A patch of exposed backbone, prolines and aliphatic side chains, with charged residues scattered among them, asks a binder to fit nonpolar surface closely without stranding the polar groups it covers. Here that patch spans helix, strand and loop segments of a bacterial antibiotic biosynthesis monooxygenase, and the binder is a 123-residue nanobody.

Target sequence: MTDNVYWVLVANVNEGKQEALRKLASKFVAQTQSELRALAYEWSFSDDASRLHIYERYTDSEAALAHLAKVGPVLGELLALVTPVRLDCYGRVSDAFRDATKDLPMVYYTQFDGFTR

Starting nanobody: QVQLQESGGGLVQAGSSLRLACAATGSISSIYAMGWYRQAPGKQRGMVAIILSDGITFYADSVKGRFTISRDNAKNTVYLQMNSLKPEDTATYYCHALLAISTPTDNYWDAYWGQGTQVTVSS

The predicted pose of the binder on its target:
Amino acid sequence: MTDNVYWVLVANVNEGKQEALRKLASKFVAQTQSELRALAYEWSFSDDASRLHIYERYTDSEAALAHLAKVGPVLGELLALVTPVRLDCYGRVSDAFRDATKDLPMVYYTQFDGFTR
Amino acid sequence: QVQLQESGGGLVQAGSSLRLACAATGSISSIYAMGWYRQAPGKQRGMVAIILSDGITFYADSVKGRFTISRDNAKNTVYLQMNSLKPEDTATYYCHALLAISTPTDNYWDAYWGQGTQVTVSS
């Protein structure tokens, strides 16, 4: 089992905001690339670009918390362009992580089997 | 269910101020974010200002320094103070709310819109 913390944010793309969202994604991806403990940071559209998935994976709860602190001040840029739908989180998250995310409708899952290479 | 009612719009001259209000009623205990969006004819609806439940605020670049979003939790009302209004601010202004749903269902958030209030700024 791993200490990794990872989640998927699912959101609907607000009408006509696909190009603005691509630009925002490039900004967030560039900012996140300097975080050596961010193992995956992937923004994906559905085929018609009406739905957005953001997959993020961090080495542990401390790395995940550091990322959340960096994006908190700019979260409104994302909320201007999308309407969130689901936020599903995986891993053995720390108490500090649960506390920091308590106001989000995040659903937590603990792995019972499997592997990551 | 949440209902949003905007007020405070009108016709004003450039340089004037207006204060918009949006009152939320209904099942309001889980509001994650409230905000203001605007749409001028032939334009896309765009974010003006957002306030999160923890008080953090965000603004469109075009309104920074002129507009202030605030919240009265006792009245479940969000306000938009609009100073130094310009003709470019002419639009229908819509109140928006995101409610967080902490149940394991298909959707963890619900979005609600008001019916809009017109702001017209003459030169």

All structures and effects on binding are computed from predicted complexes, and none is measured. Numbering is sequential along each chain and follows no antibody scheme.

At the start, the binder's CDR2 lies against target P73 to G76 and L79, while its framework reaches target G16, K17, L79 and A80. CDR1 meets target L104, and CDR3 covers the target strand around V85 and the loop residue P105.

Step 1 replaces Y with T at position 32, T with I at 105 and Y with I at 108. Binder Y32 rests on target L104, and the backbone of binder T105 hydrogen-bonds to target R86. Binder Y108 pairs its backbone with target V85, hydrogen-bonds to R86 and D88, and lies against R86 to D88, P105 and V107. With these replacements, predicted binding goes down sharply. No reliable pose emerges, and the loss cannot be assigned to one change.

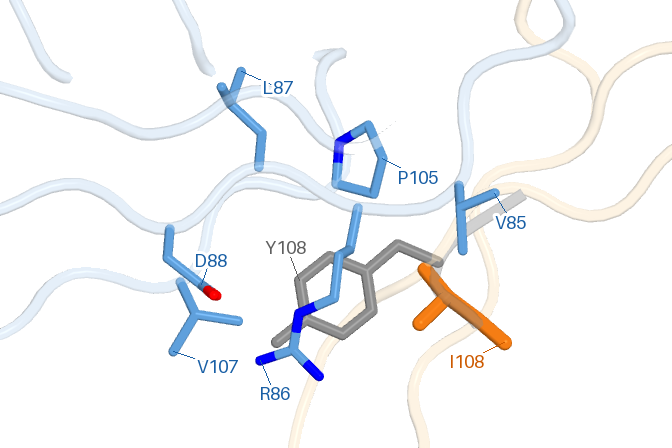
Y to I at position 108, with the old side chain gray, the new one orange, and target V85 to D88, P105 and V107 blue. Dashes in these pictures mark polar contacts in a single prediction; the discussion ignores those that don't recur across predictions.

Step 2 makes one replacement, Y to R at position 108, removing the tyrosine that spans the target strand. The variant's affinity is estimated to be higher than that of the starting design, and it becomes the best design so far. R108 only grazes target V85 and P105, and binder T105 and D106 lose their backbone bonds to target R86. However, binder W109 takes over the backbone pairing with target V85, and binder N107 settles on target V107. The gain probably comes from this rearrangement of the loop.

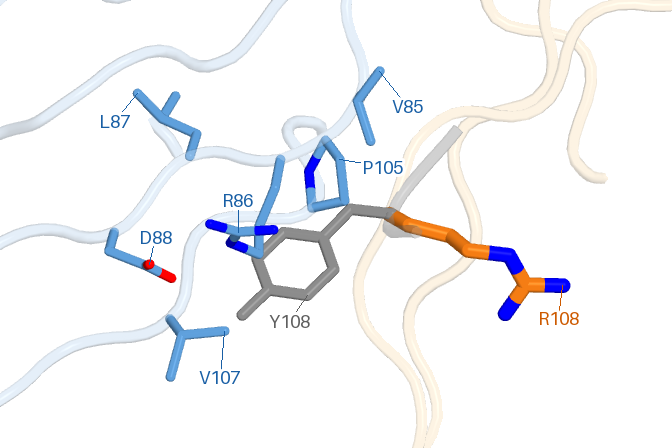
Y to R at position 108, with target V85 to D88, P105 and V107.

Step 3, with R108 carried forward, changes Y to I at position 32, where the ring contacts target L104. This replacement is predicted to yield a much looser binder. I32 merely brushes target D103, which suggests that the shorter, branched side chain cannot reach the leucine.

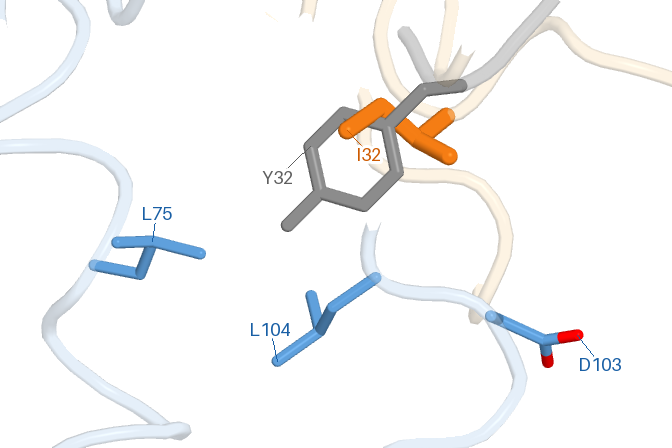
Y to I at position 32, with target L75, D103 and L104.

Step 4 changes F to R at position 58, whose ring lies over target V74, L75 and G76. Set against the best design so far, the variant is expected to bind far more weakly. R58 contacts target G76 and forms a salt bridge with E77, and binder I50 gains target A80. An ion pair that must compete with water apparently does not repay the lost nonpolar contact.

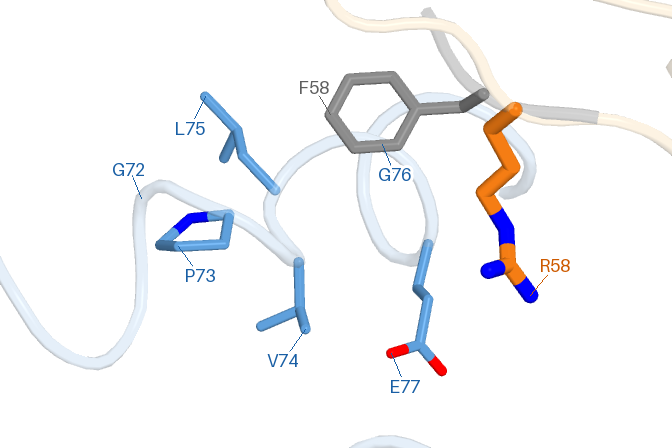
F to R at position 58, with target G72 to E77.

Step 5 combines I to Q at position 50, L to I at 52 and R to I at 108. Binder I50 sits against target L79, while L52 skims target L75 and L79, and R108 skims target V85 and P105. The computed effect on binding is strongly unfavorable. The binder cannot be placed with confidence. A polar amide beside target L79 is one plausible cost, though it is not tested alone.

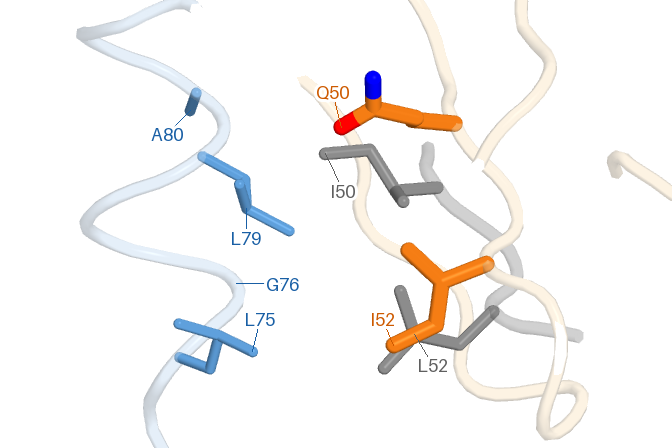
I to Q at position 50 and L to I at 52, with target L75, G76, L79 and A80.

Step 6 changes L to M at position 98, which rests on target P84. The takeaway is that modelled binding deteriorates greatly. M98 keeps target P84 and adds L79, so the contacts do not explain the loss.

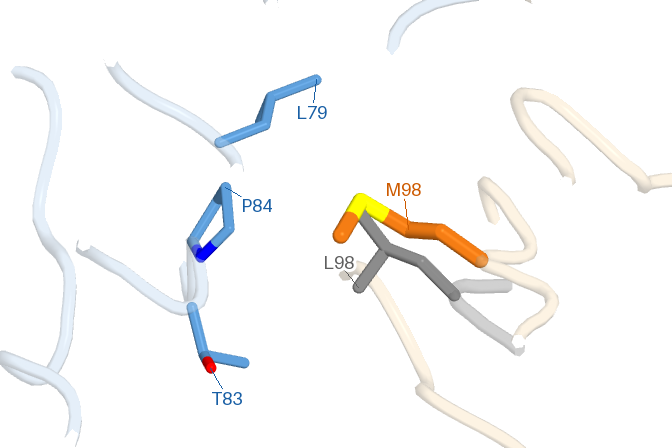
L to M at position 98, with target L79, T83 and P84.

Step 7 introduces Y to D at position 32, L to F at 98 and N to I at 107. The outgoing residues contact target L104, P84, and P105 with V107, respectively. Predicted binding falls steeply. The binder adopts a different pose, in which D32 has no stable partner and F98 meets target L79. Binder I107 lies against target L68, A100 and L104, pairing backbones with that alanine. These contacts seem a poor substitute for the earlier arrangement.

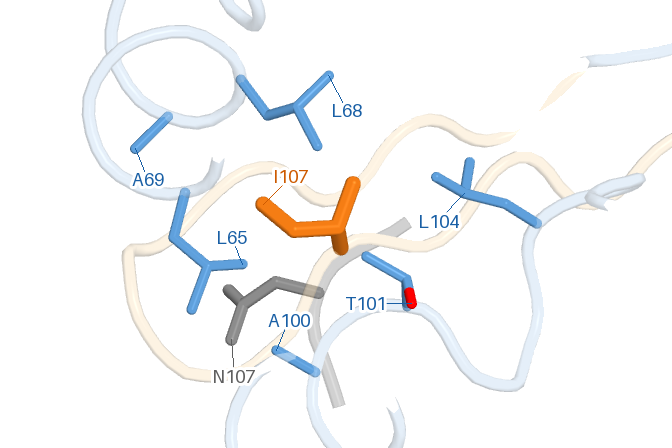
N to I at position 107, with the old binder laid onto the new pose near target L68, A100 and L104.

Step 8 makes the replacements L to A at position 52, F to H at 58 and A to L at 111. Binder F58 covers target V74 to G76, whereas L52 lightly touches target L75 and L79, and A111 just reaches target T83. Affinity is estimated to be far below that of the best design so far. The pose is uncertain, leaving no contacts from which to identify a cause.

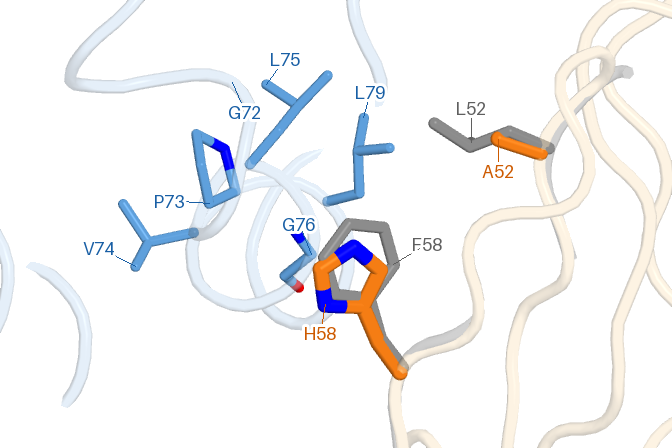
F to H at position 58 and L to A at 52, with the variant laid onto the earlier design's pose beside target G72 to G76 and L79.

Step 9 changes Y to H at position 32, F to W at 58 and L to F at 98, positions that meet target L104, V74 to G76, and P84 in turn. Together these are predicted to yield a much looser binder. No dependable pose is found, perhaps because three packing sites change shape at once.

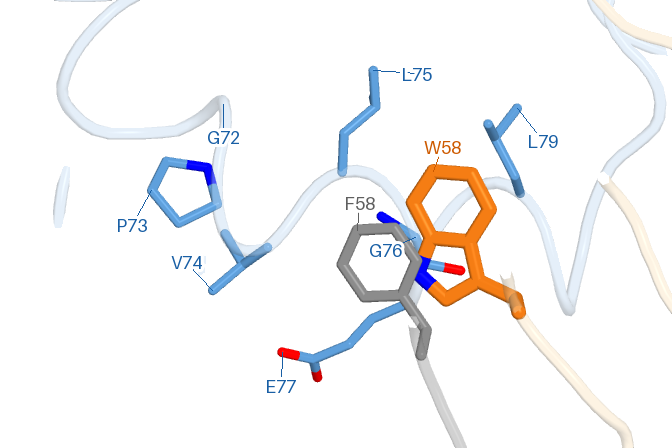
F to W at position 58, with target G72 to E77 and L79.

Step 10 changes L to Y at position 98, the leucine against target P84. Compared with the best design so far, the variant is modelled to bind far more weakly. Its placement is unresolved, and the large, rigid phenol may not fit beside the proline.

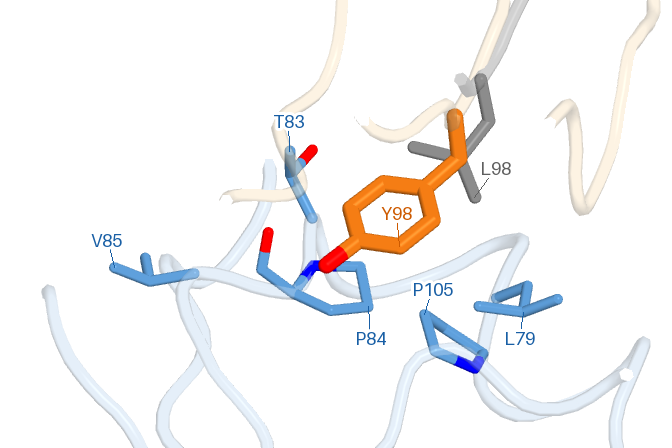
L to Y at position 98, with target L79, T83 to V85 and P105.

Step 11 changes F to I at position 58, removing the ring over target V74 to G76. The computed call on binding is strongly unfavorable. I58 retains only target G76, so hydrophobicity alone seems insufficient without the breadth of a flat ring.

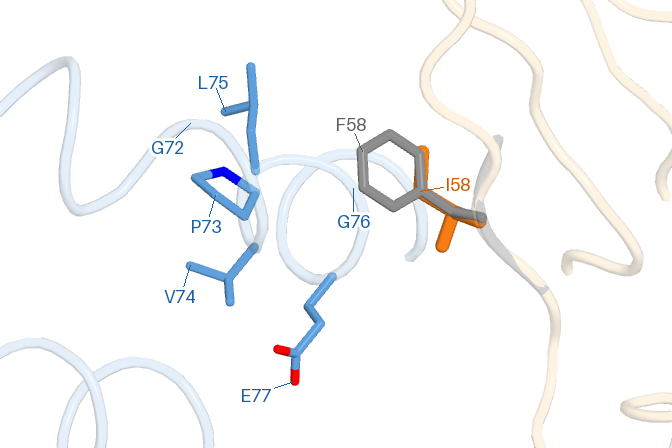
F to I at position 58, with target G72 to E77.

Step 12 combines F to Y at position 58, S to K at 102 and N to L at 107. Beforehand, F58 covers target V74 to G76, S102 grazes target L104 and P105, and N107 rests on target P105 and V107. Predicted binding deteriorates markedly. Y58 hydrogen-bonds to the backbone of target G72 but loses V74, binder K102 only brushes target K102, and binder L107 keeps just target V107. The lost packing may outweigh the new bond.

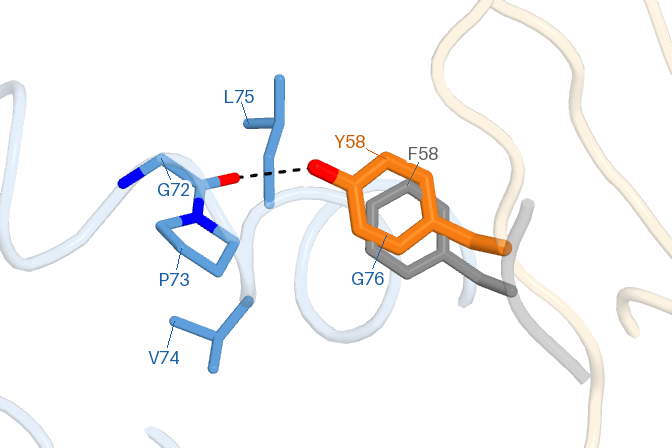
F to Y at position 58, with target G72 to G76.

Step 13 introduces L to F at position 98, I to W at 101 and N to L at 107. Binder L98 contacts target P84, I101 skims target P105, and N107 lies on target P105 and V107. Expected binding drops by a wide margin. The complex has no trustworthy pose, and the added bulk in CDR3 is a possible reason.

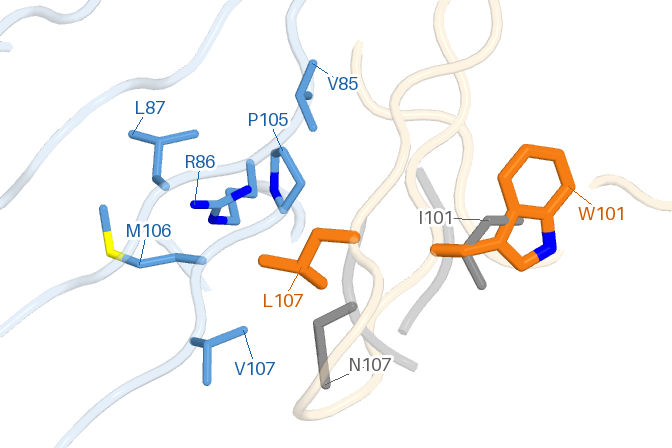
N to L at position 107 and I to W at 101, with target V85 to L87 and P105 to V107.

Step 14 changes L to G at position 98, deleting the side chain that meets target P84. The estimated affinity is much lower than that of the best design so far, and no pose is secure. Since methionine and tyrosine also fare badly, this position appears to need the particular size and shape of leucine.

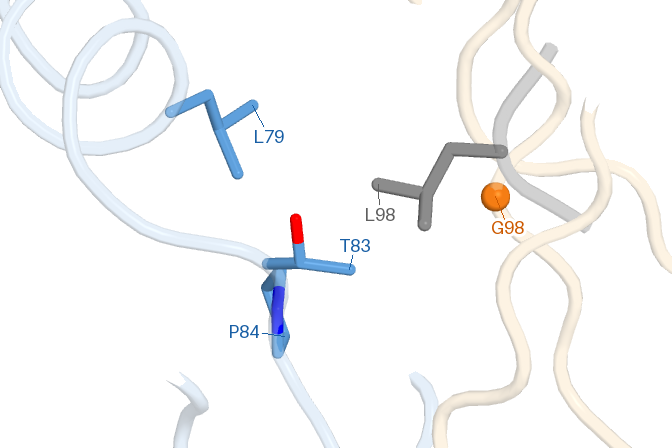
L to G at position 98, with target L79, T83 and P84.

Step 15 combines S to K at position 102, R to Y at 108 and W to F at 109. Binder S102 grazes target L104 and P105, and R108 grazes target V85 and P105. Binder W109 contacts target L9, P84 to L87, L104 and P105, and pairs backbones with V85. These replacements are predicted to yield a tighter binder, and all three are carried forward.

Binder K102 now hydrogen-bonds to the backbone of target K102, while the restored Y108 only skims target V85, R86 and P105. F109 gives up target L9, R86 and L87 but keeps the other contacts and the backbone pairing. Binder D106 gains a salt bridge with target R86, and binder N107 bonds to the backbone of target M106. The smaller ring may let the loop settle into these polar contacts, although no replacement is isolated.

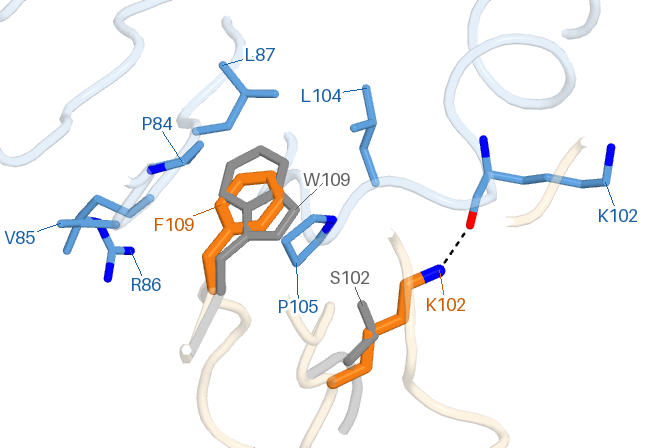
W to F at position 109 and S to K at 102, with target P84 to L87, K102, L104 and P105.

Step 16 changes Y to N at position 32, A to M at 100 and K to V at 102. The outgoing residues meet target L104, P105 and the backbone of target K102, respectively. Against the new best design so far, the variant is expected to bind far more weakly. N32 bonds to the backbone of target D103, M100 leans on the same aspartate, and V102 has no lasting contact. Binder F58 and N107 also lose target V74 and V107, suggesting a wider loosening of nonpolar packing.

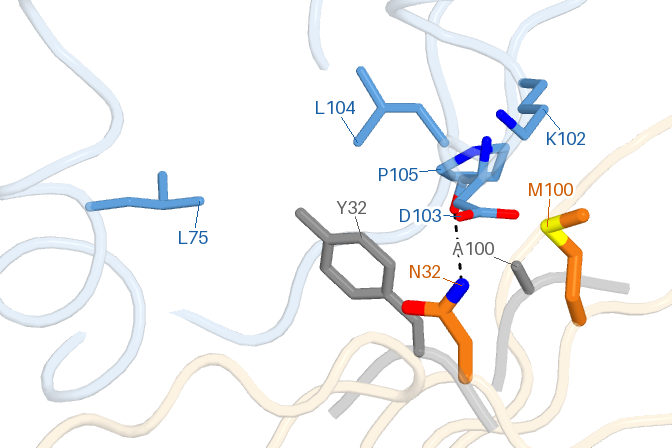
A to M at position 100 and Y to N at 32, with target L75 and K102 to P105.

Step 17 introduces S to G at position 29, I to F at 56 and F to Y at 58. Of the three, only F58 has steady contacts, now with target P73 to G76. The computed effect on binding is strongly unfavorable. G29 remains unengaged, F56 brushes target P73, and Y58 trades packing on P73 for a bond to the backbone of target G72.

In CDR3, binder Y108 regains backbone pairing with target V85 and contact with R86, and binder D106 exchanges its salt bridge to R86 for a backbone hydrogen bond. Binder K102 loses its bond, and N107 leaves target P105. These distant shifts may contribute to the loss.

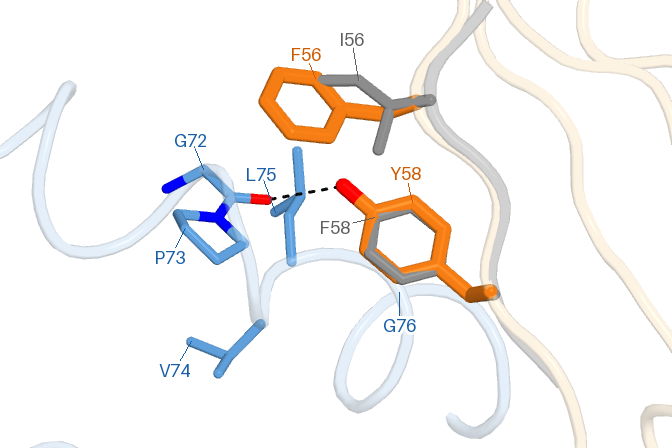
F to Y at position 58 and I to F at 56, with target G72 to G76.

Step 18 changes F to V at position 58, where the ring spans target P73 to G76. The takeaway is that predicted binding deteriorates. Like isoleucine earlier, V58 reaches only target G76, and it is probably too small to cover this stretch.

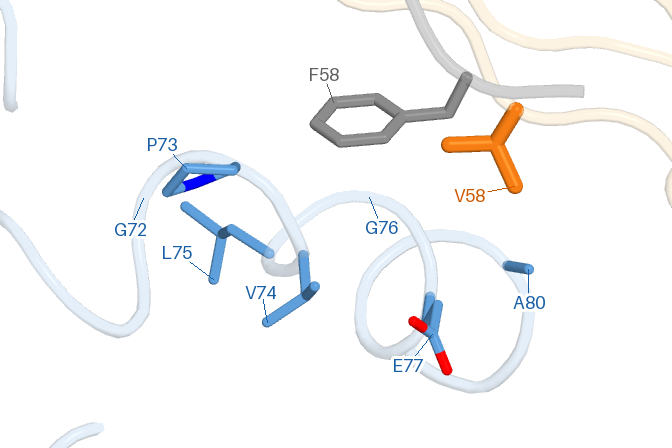
F to V at position 58, with target G72 to E77 and A80.

Step 19 combines F to N at position 58, N to M at 107 and A to R at 111. Binder F58 covers target P73 to G76, and A111 grazes target T83. Binder N107 contacts target P105 and V107 and bonds to the M106 backbone. Modelled binding goes down sharply. N58 shifts to target G76 and E77, and M107 keeps the packing without the hydrogen bond. R111 lies against target T83 and bonds to it, while binder L52 and I56 gain target L79 and P73. These additions apparently fail to offset the losses.

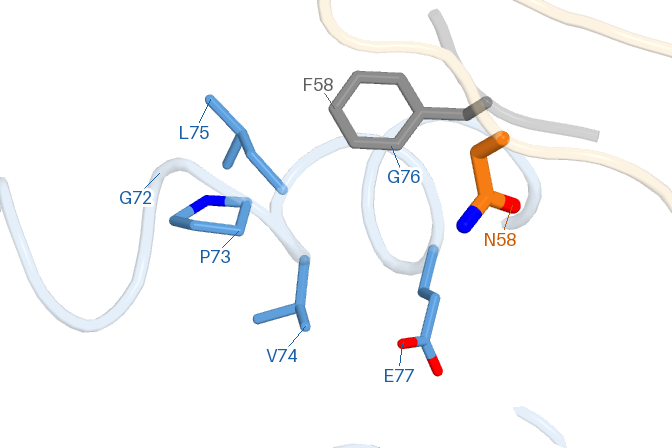
F to N at position 58, with target G72 to E77.

The best design overall comes from step 15. It has a confidently modelled interface and is predicted to bind far better than the start. Because position 108 returns to tyrosine, its only net replacements are S to K at position 102 and W to F at 109.

Final nanobody: QVQLQESGGGLVQAGSSLRLACAATGSISSIYAMGWYRQAPGKQRGMVAIILSDGITFYADSVKGRFTISRDNAKNTVYLQMNSLKPEDTATYYCHALLAIKTPTDNYFDAYWGQGTQVTVSS

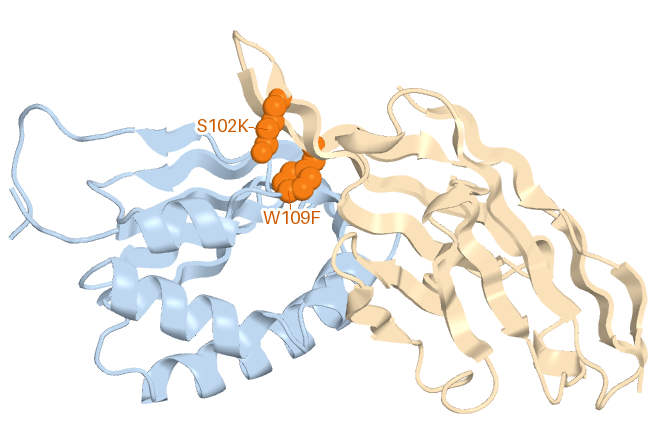
The whole final complex, with the target pale blue, the binder pale orange and side chains that differ from the start as orange spheres.

The predictions favor a binder that meets this target with closely fitted, largely nonpolar side chains: tyrosine at position 32 on target L104, phenylalanine at 58 across target P73 to G76, and leucine at 98 on target P84. Single replacements support each of these preferences. Binder Y37, M47 and I50 add contact with target L79 and A80, and binder A100 with target P105, although none is tested alone.

In CDR3, the favored arrangement has phenylalanine at 109, packed among target P84, V85, L104 and P105 and paired with the V85 backbone. Around it, binder K102 and N107 hydrogen-bond to the target backbone, and binder D106 forms a salt bridge with target R86. The evidence supports these features as a group.

The predictions disfavor aliphatic or charged residues at position 58, isoleucine at 32, and glycine, methionine or an aromatic ring at 98. Other rings and polar residues at 32 and 58 also fare poorly, though only combinations test them. Variants that gain a hydrogen bond or salt bridge at those two positions while giving up nonpolar packing are consistently predicted to bind more weakly.